The target is a bacterial glutaredoxin, one of a family of small redox proteins, and the binder is a nanobody (VHH) of 126 residues.

Target sequence: MQVLSYGTSWCAQTQLLRRLLDRLGVPYRYVDLETHPEVHPTLRFLTGGRLSHPVVYVGGEVLVEPTPAELERALWRRGYLWW

Starting nanobody: QVQLQESGGGLVMTGGSLRLSCAVSGRTDSIFNMAWFRQAPGKEREFVSGMFWSTGKRYSADSVKDRFTISRDKTKNTVYLQMNSLKPEDTAVYYCAALVPADDVTSKVVGFILYWGQGTQVTVSS

Structure prediction before any mutation:
Amino acid sequence: MQVLSYGTSWCAQTQLLRRLLDRLGVPYRYVDLETHPEVHPTLRFLTGGRLSHPVVYVGGEVLVEPTPAELERALWRRGYLWW
Amino acid sequence: QVQLQESGGGLVMTGGSLRLSCAVSGRTDSIFNMAWFRQAPGKEREFVSGMFWSTGKRYSADSVKDRFTISRDKTKNTVYLQMNSLKPEDTAVYYCAALVPADDVTSKVVGFILYWGQGTQVTVSS
Repeated sequence: MQVLSYGTSWCAQTQLLRRLLDRLGVPYRYVDLETHPEVHPTLRFLTGGRLSHPVVYVGGEVLVEPTPAELERALWRRGYLWW
Repeated sequence: QVQLQESGGGLVMTGGSLRLSCAVSGRTDSIFNMAWFRQAPGKEREFVSGMFWSTGKRYSADSVKDRFTISRDKTKNTVYLQMNSLKPEDTAVYYCAALVPADDVTSKVVGFILYWGQGTQVTVSS
């Protein structure tokens, strides 16, 4: 499973994290919560009942509203970045 | 595939306690998260309490976090929901659910497959 990015087009934090993934060259799938309401139960499952975003799934780890630093560190920890 | 079977529901008085069980079978090593959801008549199914399967880290909806506790017995592939201080608004069908990562062709947008049990009725009377 590759990186999954959940968010909305109007959320600055969502777009900031996507730009980080682009700059790092990490392949990911973006899922827009407004155009894909069918994923809302999954997101509520992942976040504890709220429809919080952005949410990033990084190969076995879920990040809820991460900072760019938290996302980069998770990518490193999960082996998506090399030394 | 994953199969889920709930048990332990019933009638209980306000202030009482119940313990729900969910027997998990099939490809249990593929599970990412387990959770309990509930659905009252005329309402949408709502998240109650969940657990990351590998770490055992637990999380609950705010409305139940001080009263309900999710737990597991890995040796029996069983997930529990301990429900204390029950209120009439807790009356619902309770569903066990499993979230499995889908590295697949058909679920490209969602990324996960969500499995449900048949549900067990919990009724809290005053």

The site spans helical target residues from E38 to T47, the loop glycines G48, G49 and G60, and strand residues including L4, Y57 and V62. Numbering runs sequentially along each chain and follows no antibody scheme. All structures and binding effects here are computed rather than measured. Each step edits the current lead and is compared with it.

## Step 1: position 99

L to I at position 99 is predicted to impair binding. This CDR3 leucine rests against target T42, F45 and L46, whereas the isoleucine variant has no reliable pose. Both are hydrophobic and equal in size, so shape probably matters here. Leucine stays.

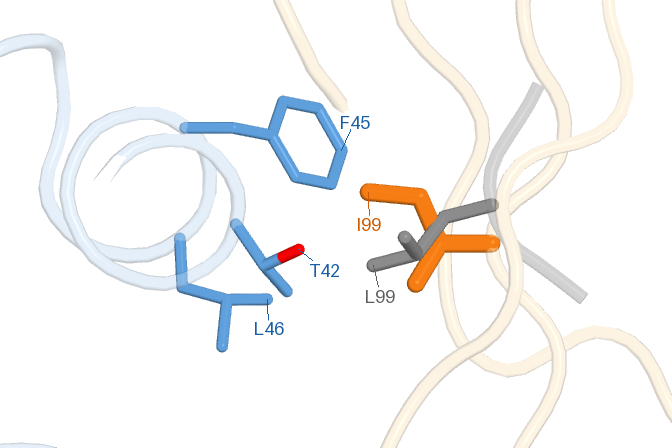
L to I at position 99 beside target T42, F45 and L46, with the old side chain gray, the new one orange and target residues blue. These views use one predicted model apiece and draw its polar contacts as dashes; the text counts only contacts that most of the models share.

## Step 2: position 52

With F to Y at position 52, the nanobody is more likely to bind, by the model. The CDR2 phenylalanine only grazes target L46, and tyrosine grazes V62 as well. Binder L114 also picks up target P41. The added hydroxyl may suit the edge of this hydrophobic patch. The variant becomes the current lead.

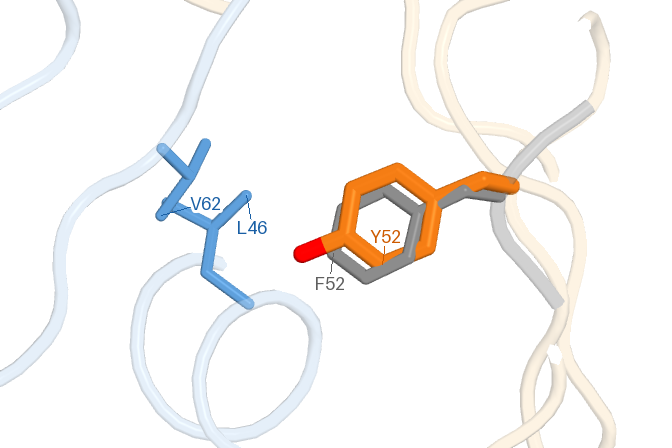
F to Y at position 52, with target L46 and V62.

## Step 3: position 59

Y to H at position 59 is predicted to impair binding severely. The CDR2 tyrosine hydrogen-bonds to the backbone of target F45 and lies against G48. With histidine, the complex cannot be placed with confidence, perhaps because the shorter side chain cannot reach that backbone. Tyrosine is kept.

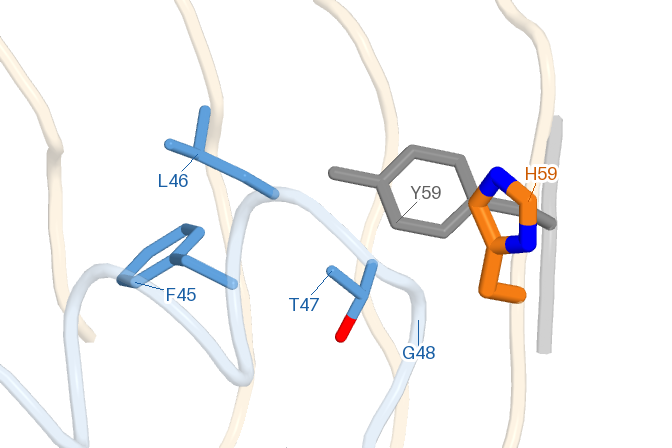
Y to H at position 59, with target F45, L46, T47 and G48.

## Step 4: positions 97, 99 and 114

Together, A to F at position 97, L to I at position 99 and L to E at position 114 make the design far less likely to bind, by the model. All three original CDR3 residues touch target F45, and no dependable pose survives their replacement. Phenylalanine might crowd that ring, and glutamate brings charge to a nonpolar surface. However, I99 was unfavorable by itself, so the other two cannot be judged separately. None is kept.

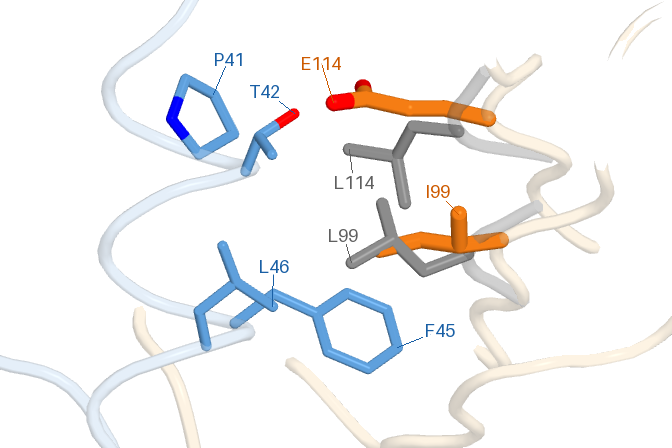
L to I at position 99 and L to E at position 114, laid onto the earlier design's pose, with target P41, T42, F45 and L46.

## Step 5: position 109

V to Y at position 109 leaves predicted binding about the same. The CDR3 valine has no stable contact, and tyrosine merely brushes target E38 and V39. Binder P101 meets target M1, to no evident benefit. The current lead stands.

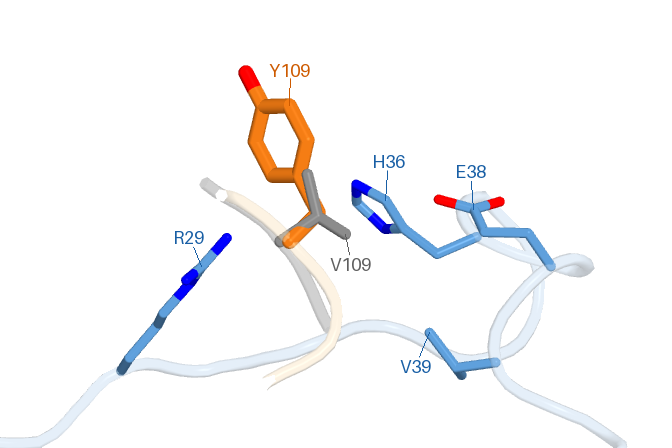
V to Y at position 109, with target R29, H36, E38 and V39.

## Step 6: position 114

L to I at position 114 is predicted to improve binding. Both side chains sit against target P41 and F45, while binder L99 loses its contact with target T42. The contacts do not explain the gain, though isoleucine's earlier branch may fit better or steady the end of CDR3. The edit is carried forward.

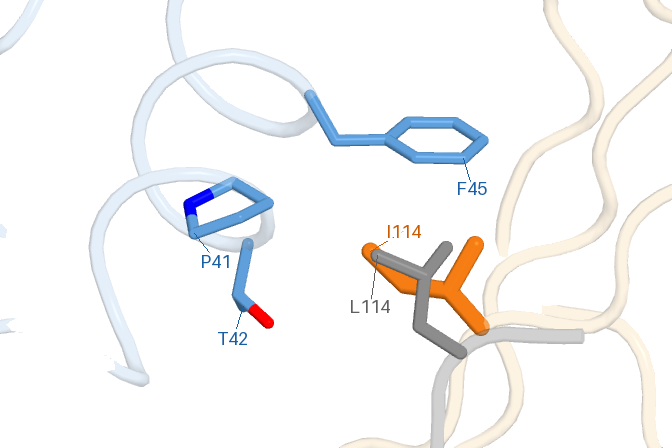
L to I at position 114, with target P41, T42 and F45.

## Step 7: positions 32, 101 and 109

Combining F to V at position 32, P to L at position 101 and V to Y at position 109 makes the nanobody more likely to bind, by the model. In CDR1, F32 covers target L46, Y57, G60 and V62, whereas valine keeps only Y57. In CDR3, position 101 moves from target M1 to Y57, and position 109 trades a faint touch on R29 for packing against H36.

Binder Y52 now hydrogen-bonds to the backbone of target L46 and settles against V62, and binder Y59 gains L46. The smaller valine may make room for this, but no single edit can be credited. All three enter the current lead.

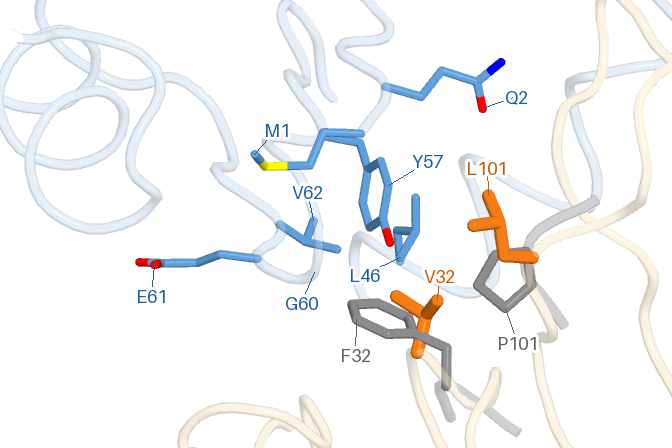
F to V at position 32 and P to L at position 101, with target residues including L46, Y57, G60 and V62.

## Step 8: position 34

The model rates the design less likely to bind after M to V at position 34. Either CDR1 residue only skims target F45, and a new contact between binder V110 and target L4 does not account for the decline. This position usually points into a nanobody's core, so valine may support the loop less well. Methionine remains.

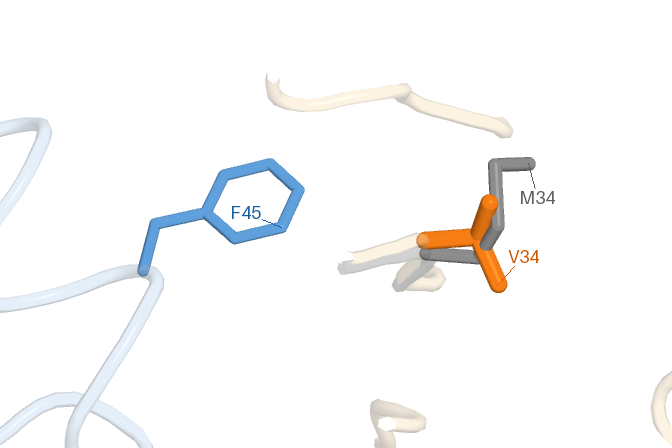
M to V at position 34, with target F45.

## Step 9: position 98

A to P at position 98 is predicted to impair binding. Both residues have only marginal contact with target F45, but framework residue F47 of the binder loses target G49. Proline restricts the backbone and lacks an amide hydrogen, so it may distort the base of CDR3. The edit is dropped.

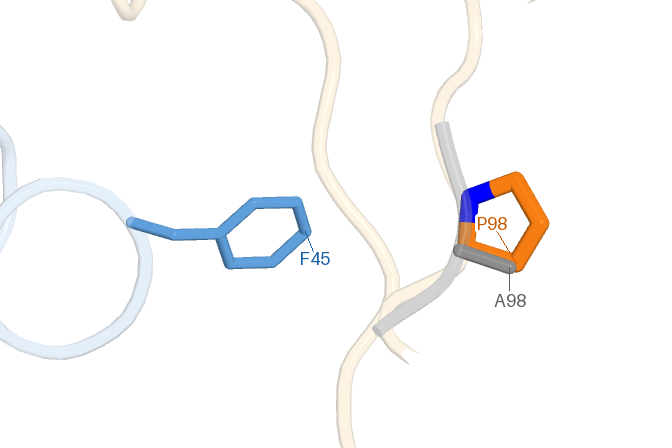
A to P at position 98, with target F45.

## Step 10: position 99

L to M at position 99 leaves the nanobody much less likely to bind, by the model. Methionine touches the same target residues as leucine, T42, F45 and L46, while binder F47 loses target G49. That seems little change for so large a drop. Taken with the isoleucine result, it suggests that this spot needs leucine's particular shape, and L99 stays.

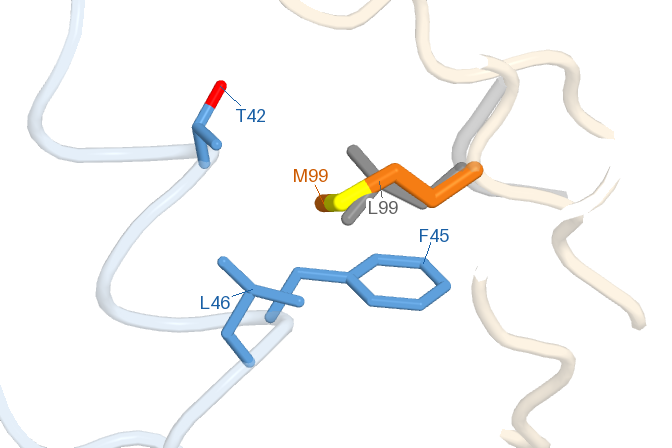
L to M at position 99, with target T42, F45 and L46.

## Step 11: position 33

Binding is predicted to improve with N to A at position 33. Both CDR1 residues lie against target F45, and binder Y52 gains packing on target L46. Removing a polar amide from beside the aromatic ring plausibly lowers the cost of shedding water and lets the surfaces close up. This variant becomes the current lead.

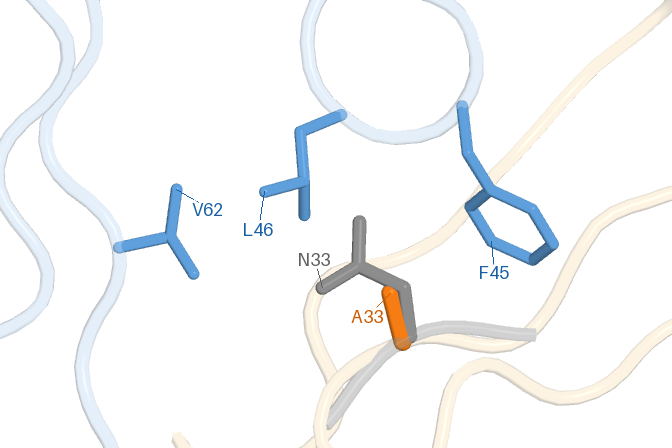
N to A at position 33, with target F45, L46 and V62.

## Step 12: position 110

V to D at position 110 makes no appreciable difference to predicted binding. The CDR3 valine lightly touches target L4, Y6 and V31, while aspartate lies against V39 and hydrogen-bonds to T42. The new bond may only repay the cost of partly burying a charge. Valine is retained.

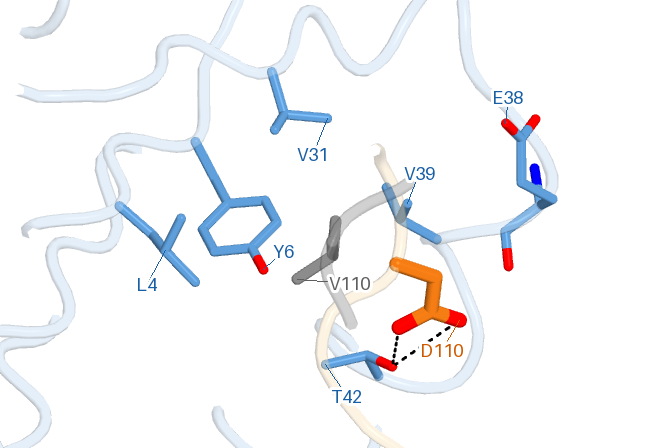
V to D at position 110, with target L4, Y6, V31, E38, V39 and T42.

## Step 13: positions 59, 106 and 114

Y to I at position 59, T to Y at position 106 and I to M at position 114 are together predicted to impair binding sharply. I59 keeps target G48 but gives up the hydrogen bond to the F45 backbone and the packing on L46 and T47. Position 106 has no lasting contact either way, and M114 keeps target P41 and F45. The visible loss is at position 59, though this step cannot apportion the effect. All three are discarded.

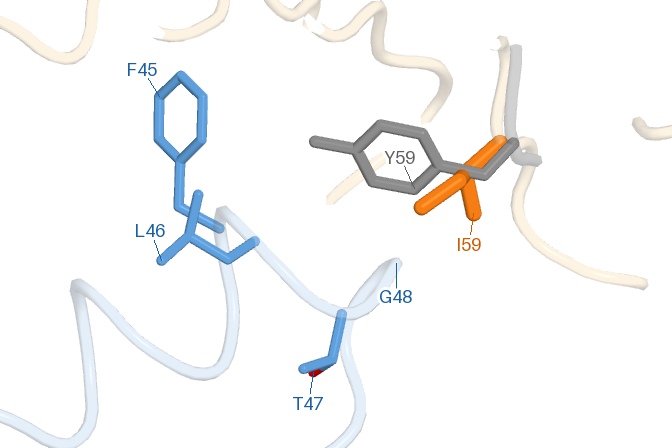
Y to I at position 59, with target F45, L46, T47 and G48.

## Step 14: position 58

After R to T at position 58, the design is about as likely to bind as before, by the model. Neither CDR2 residue engages the target consistently, which may be why removing the charge matters little. The current lead is unchanged.

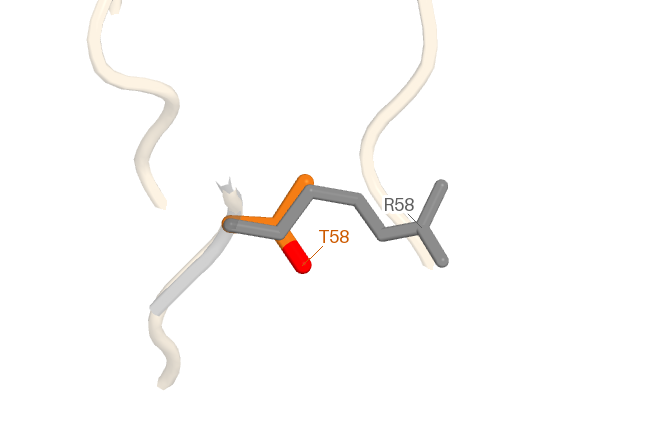
R to T at position 58, with no target residue near enough to draw.

## Step 15: position 108

K to E at position 108 has no clear effect on predicted binding. This reverses a charge in CDR3, but neither side chain makes a persistent contact, so both probably face solvent. Lysine stays.

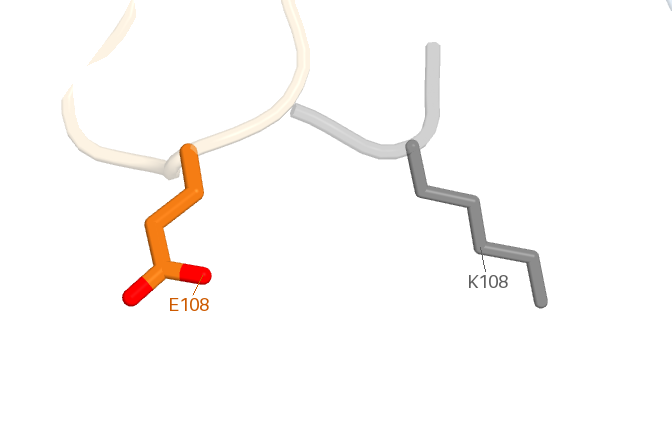
K to E at position 108, with the old binder laid onto the new pose and no target residue near enough to draw.

## Step 16: positions 108, 110 and 113

Predicted binding holds level with K to E at position 108, V to D at position 110 and I to E at position 113. Position 108 gains a hydrogen bond to target R29, but through its backbone, which needs no particular side chain. D110 exchanges light contacts with target L4, Y6 and V31 for packing on V39, and position 113 stays free of steady contacts. Binder Y109 picks up target V31. These CDR3 positions seem to tolerate acidic residues without profiting, and none of the edits is adopted.

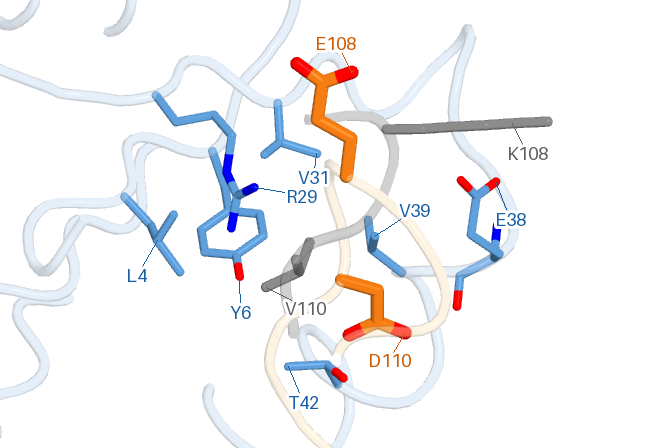
V to D at position 110 and K to E at position 108, with target residues including Y6, R29, V39 and T42.

## Step 17: position 59

On its own, Y to I at position 59 makes the nanobody less likely to bind, by the model. Isoleucine again holds only target G48, losing L46, T47 and the bond to the F45 backbone. Since histidine also fares poorly, tyrosine's long ring and hydroxyl both appear useful, and it stays. The drop is smaller than in step 13, suggesting that one or both of the other edits there contributed.

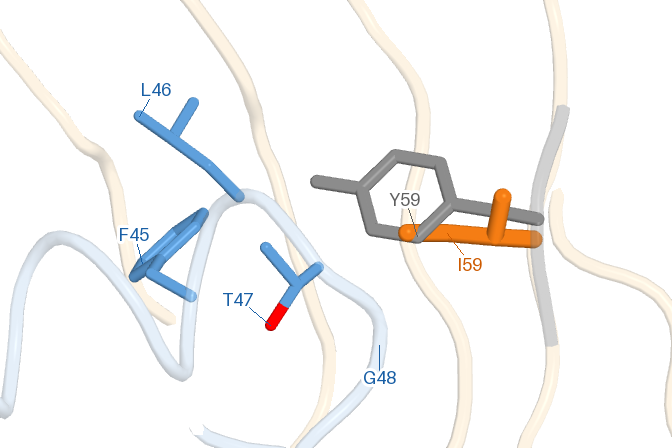
Y to I at position 59 alone, with target F45, L46, T47 and G48.

## Step 18: position 105

V to P at position 105 is predicted neither to improve nor to impair binding. Neither residue holds a target contact, although the backbone of binder K108 gains a hydrogen bond to target R29. The middle of CDR3 seems to accept proline more readily than its base does. The edit is not kept.

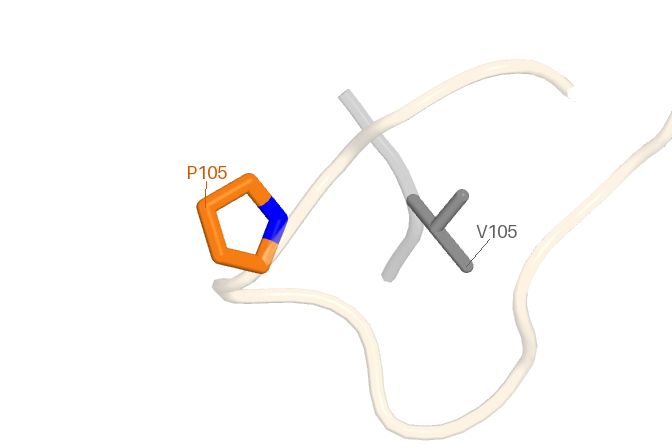
V to P at position 105, with the old binder laid onto the new pose and no target residue near enough to draw.

## Step 19: position 109

With Y to H at position 109, predicted binding is essentially unchanged. Tyrosine just grazes target R29 and E38, histidine has no regular contact, and binder F47 loses target G49. As in step 5, this side chain appears to matter little. Tyrosine remains.

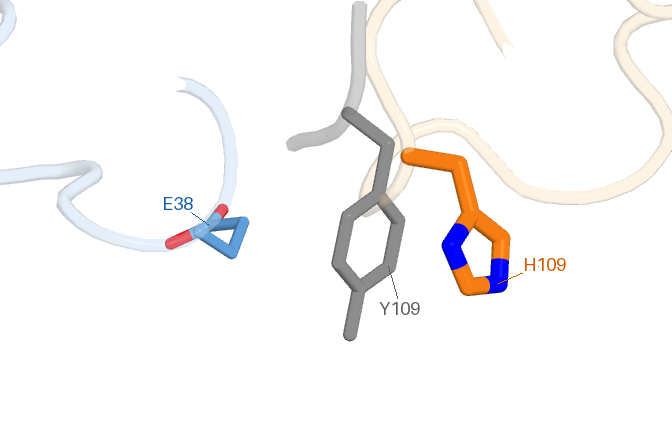
Y to H at position 109, with target E38.

## The resulting design

The best design is the lead from step 11, which carries V32, A33, Y52, L101, Y109 and I114. By the model, it is far more likely to bind than the starting nanobody, and its interface is confidently predicted.

Final sequence: QVQLQESGGGLVMTGGSLRLSCAVSGRTDSIVAMAWFRQAPGKEREFVSGMYWSTGKRYSADSVKDRFTISRDKTKNTVYLQMNSLKPEDTAVYYCAALVLADDVTSKYVGFIIYWGQGTQVTVSS

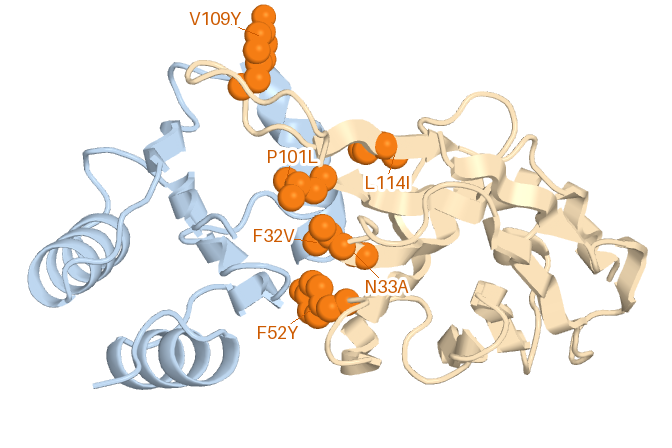
The whole final complex, with the target pale blue, the binder pale orange and side chains that differ from the start as orange spheres.

## What this target wants

The predictions favor a close-fitting nonpolar pocket around target F45. Binder A33, A35 and A97 line it with small side chains, alongside F37, L99 and I114. Shape counts as well as hydrophobicity: leucine is preferred to isoleucine or methionine at 99, while isoleucine is preferred to leucine at 114.

They also favor tyrosines at binder positions 52 and 59, which combine ring packing with hydrogen bonds to the backbone of target L46 and F45, respectively. Binder V32, L101 and F112 supply hydrophobic cover for target Y57, though the first two were tested only within a group of edits. Binder F47 against target G48 and G49, and a hydrogen bond from binder S54 to the target G60 backbone, complete the modelled interface.

The predictions argue against replacing binder L99 or Y59, against valine at 34 and proline at 98, and, less certainly, against added bulk or charge beside target F45. The edits tried at binder positions 58, 105, 108, 109, 110 and 113 suggest room for variation, with little predicted gain.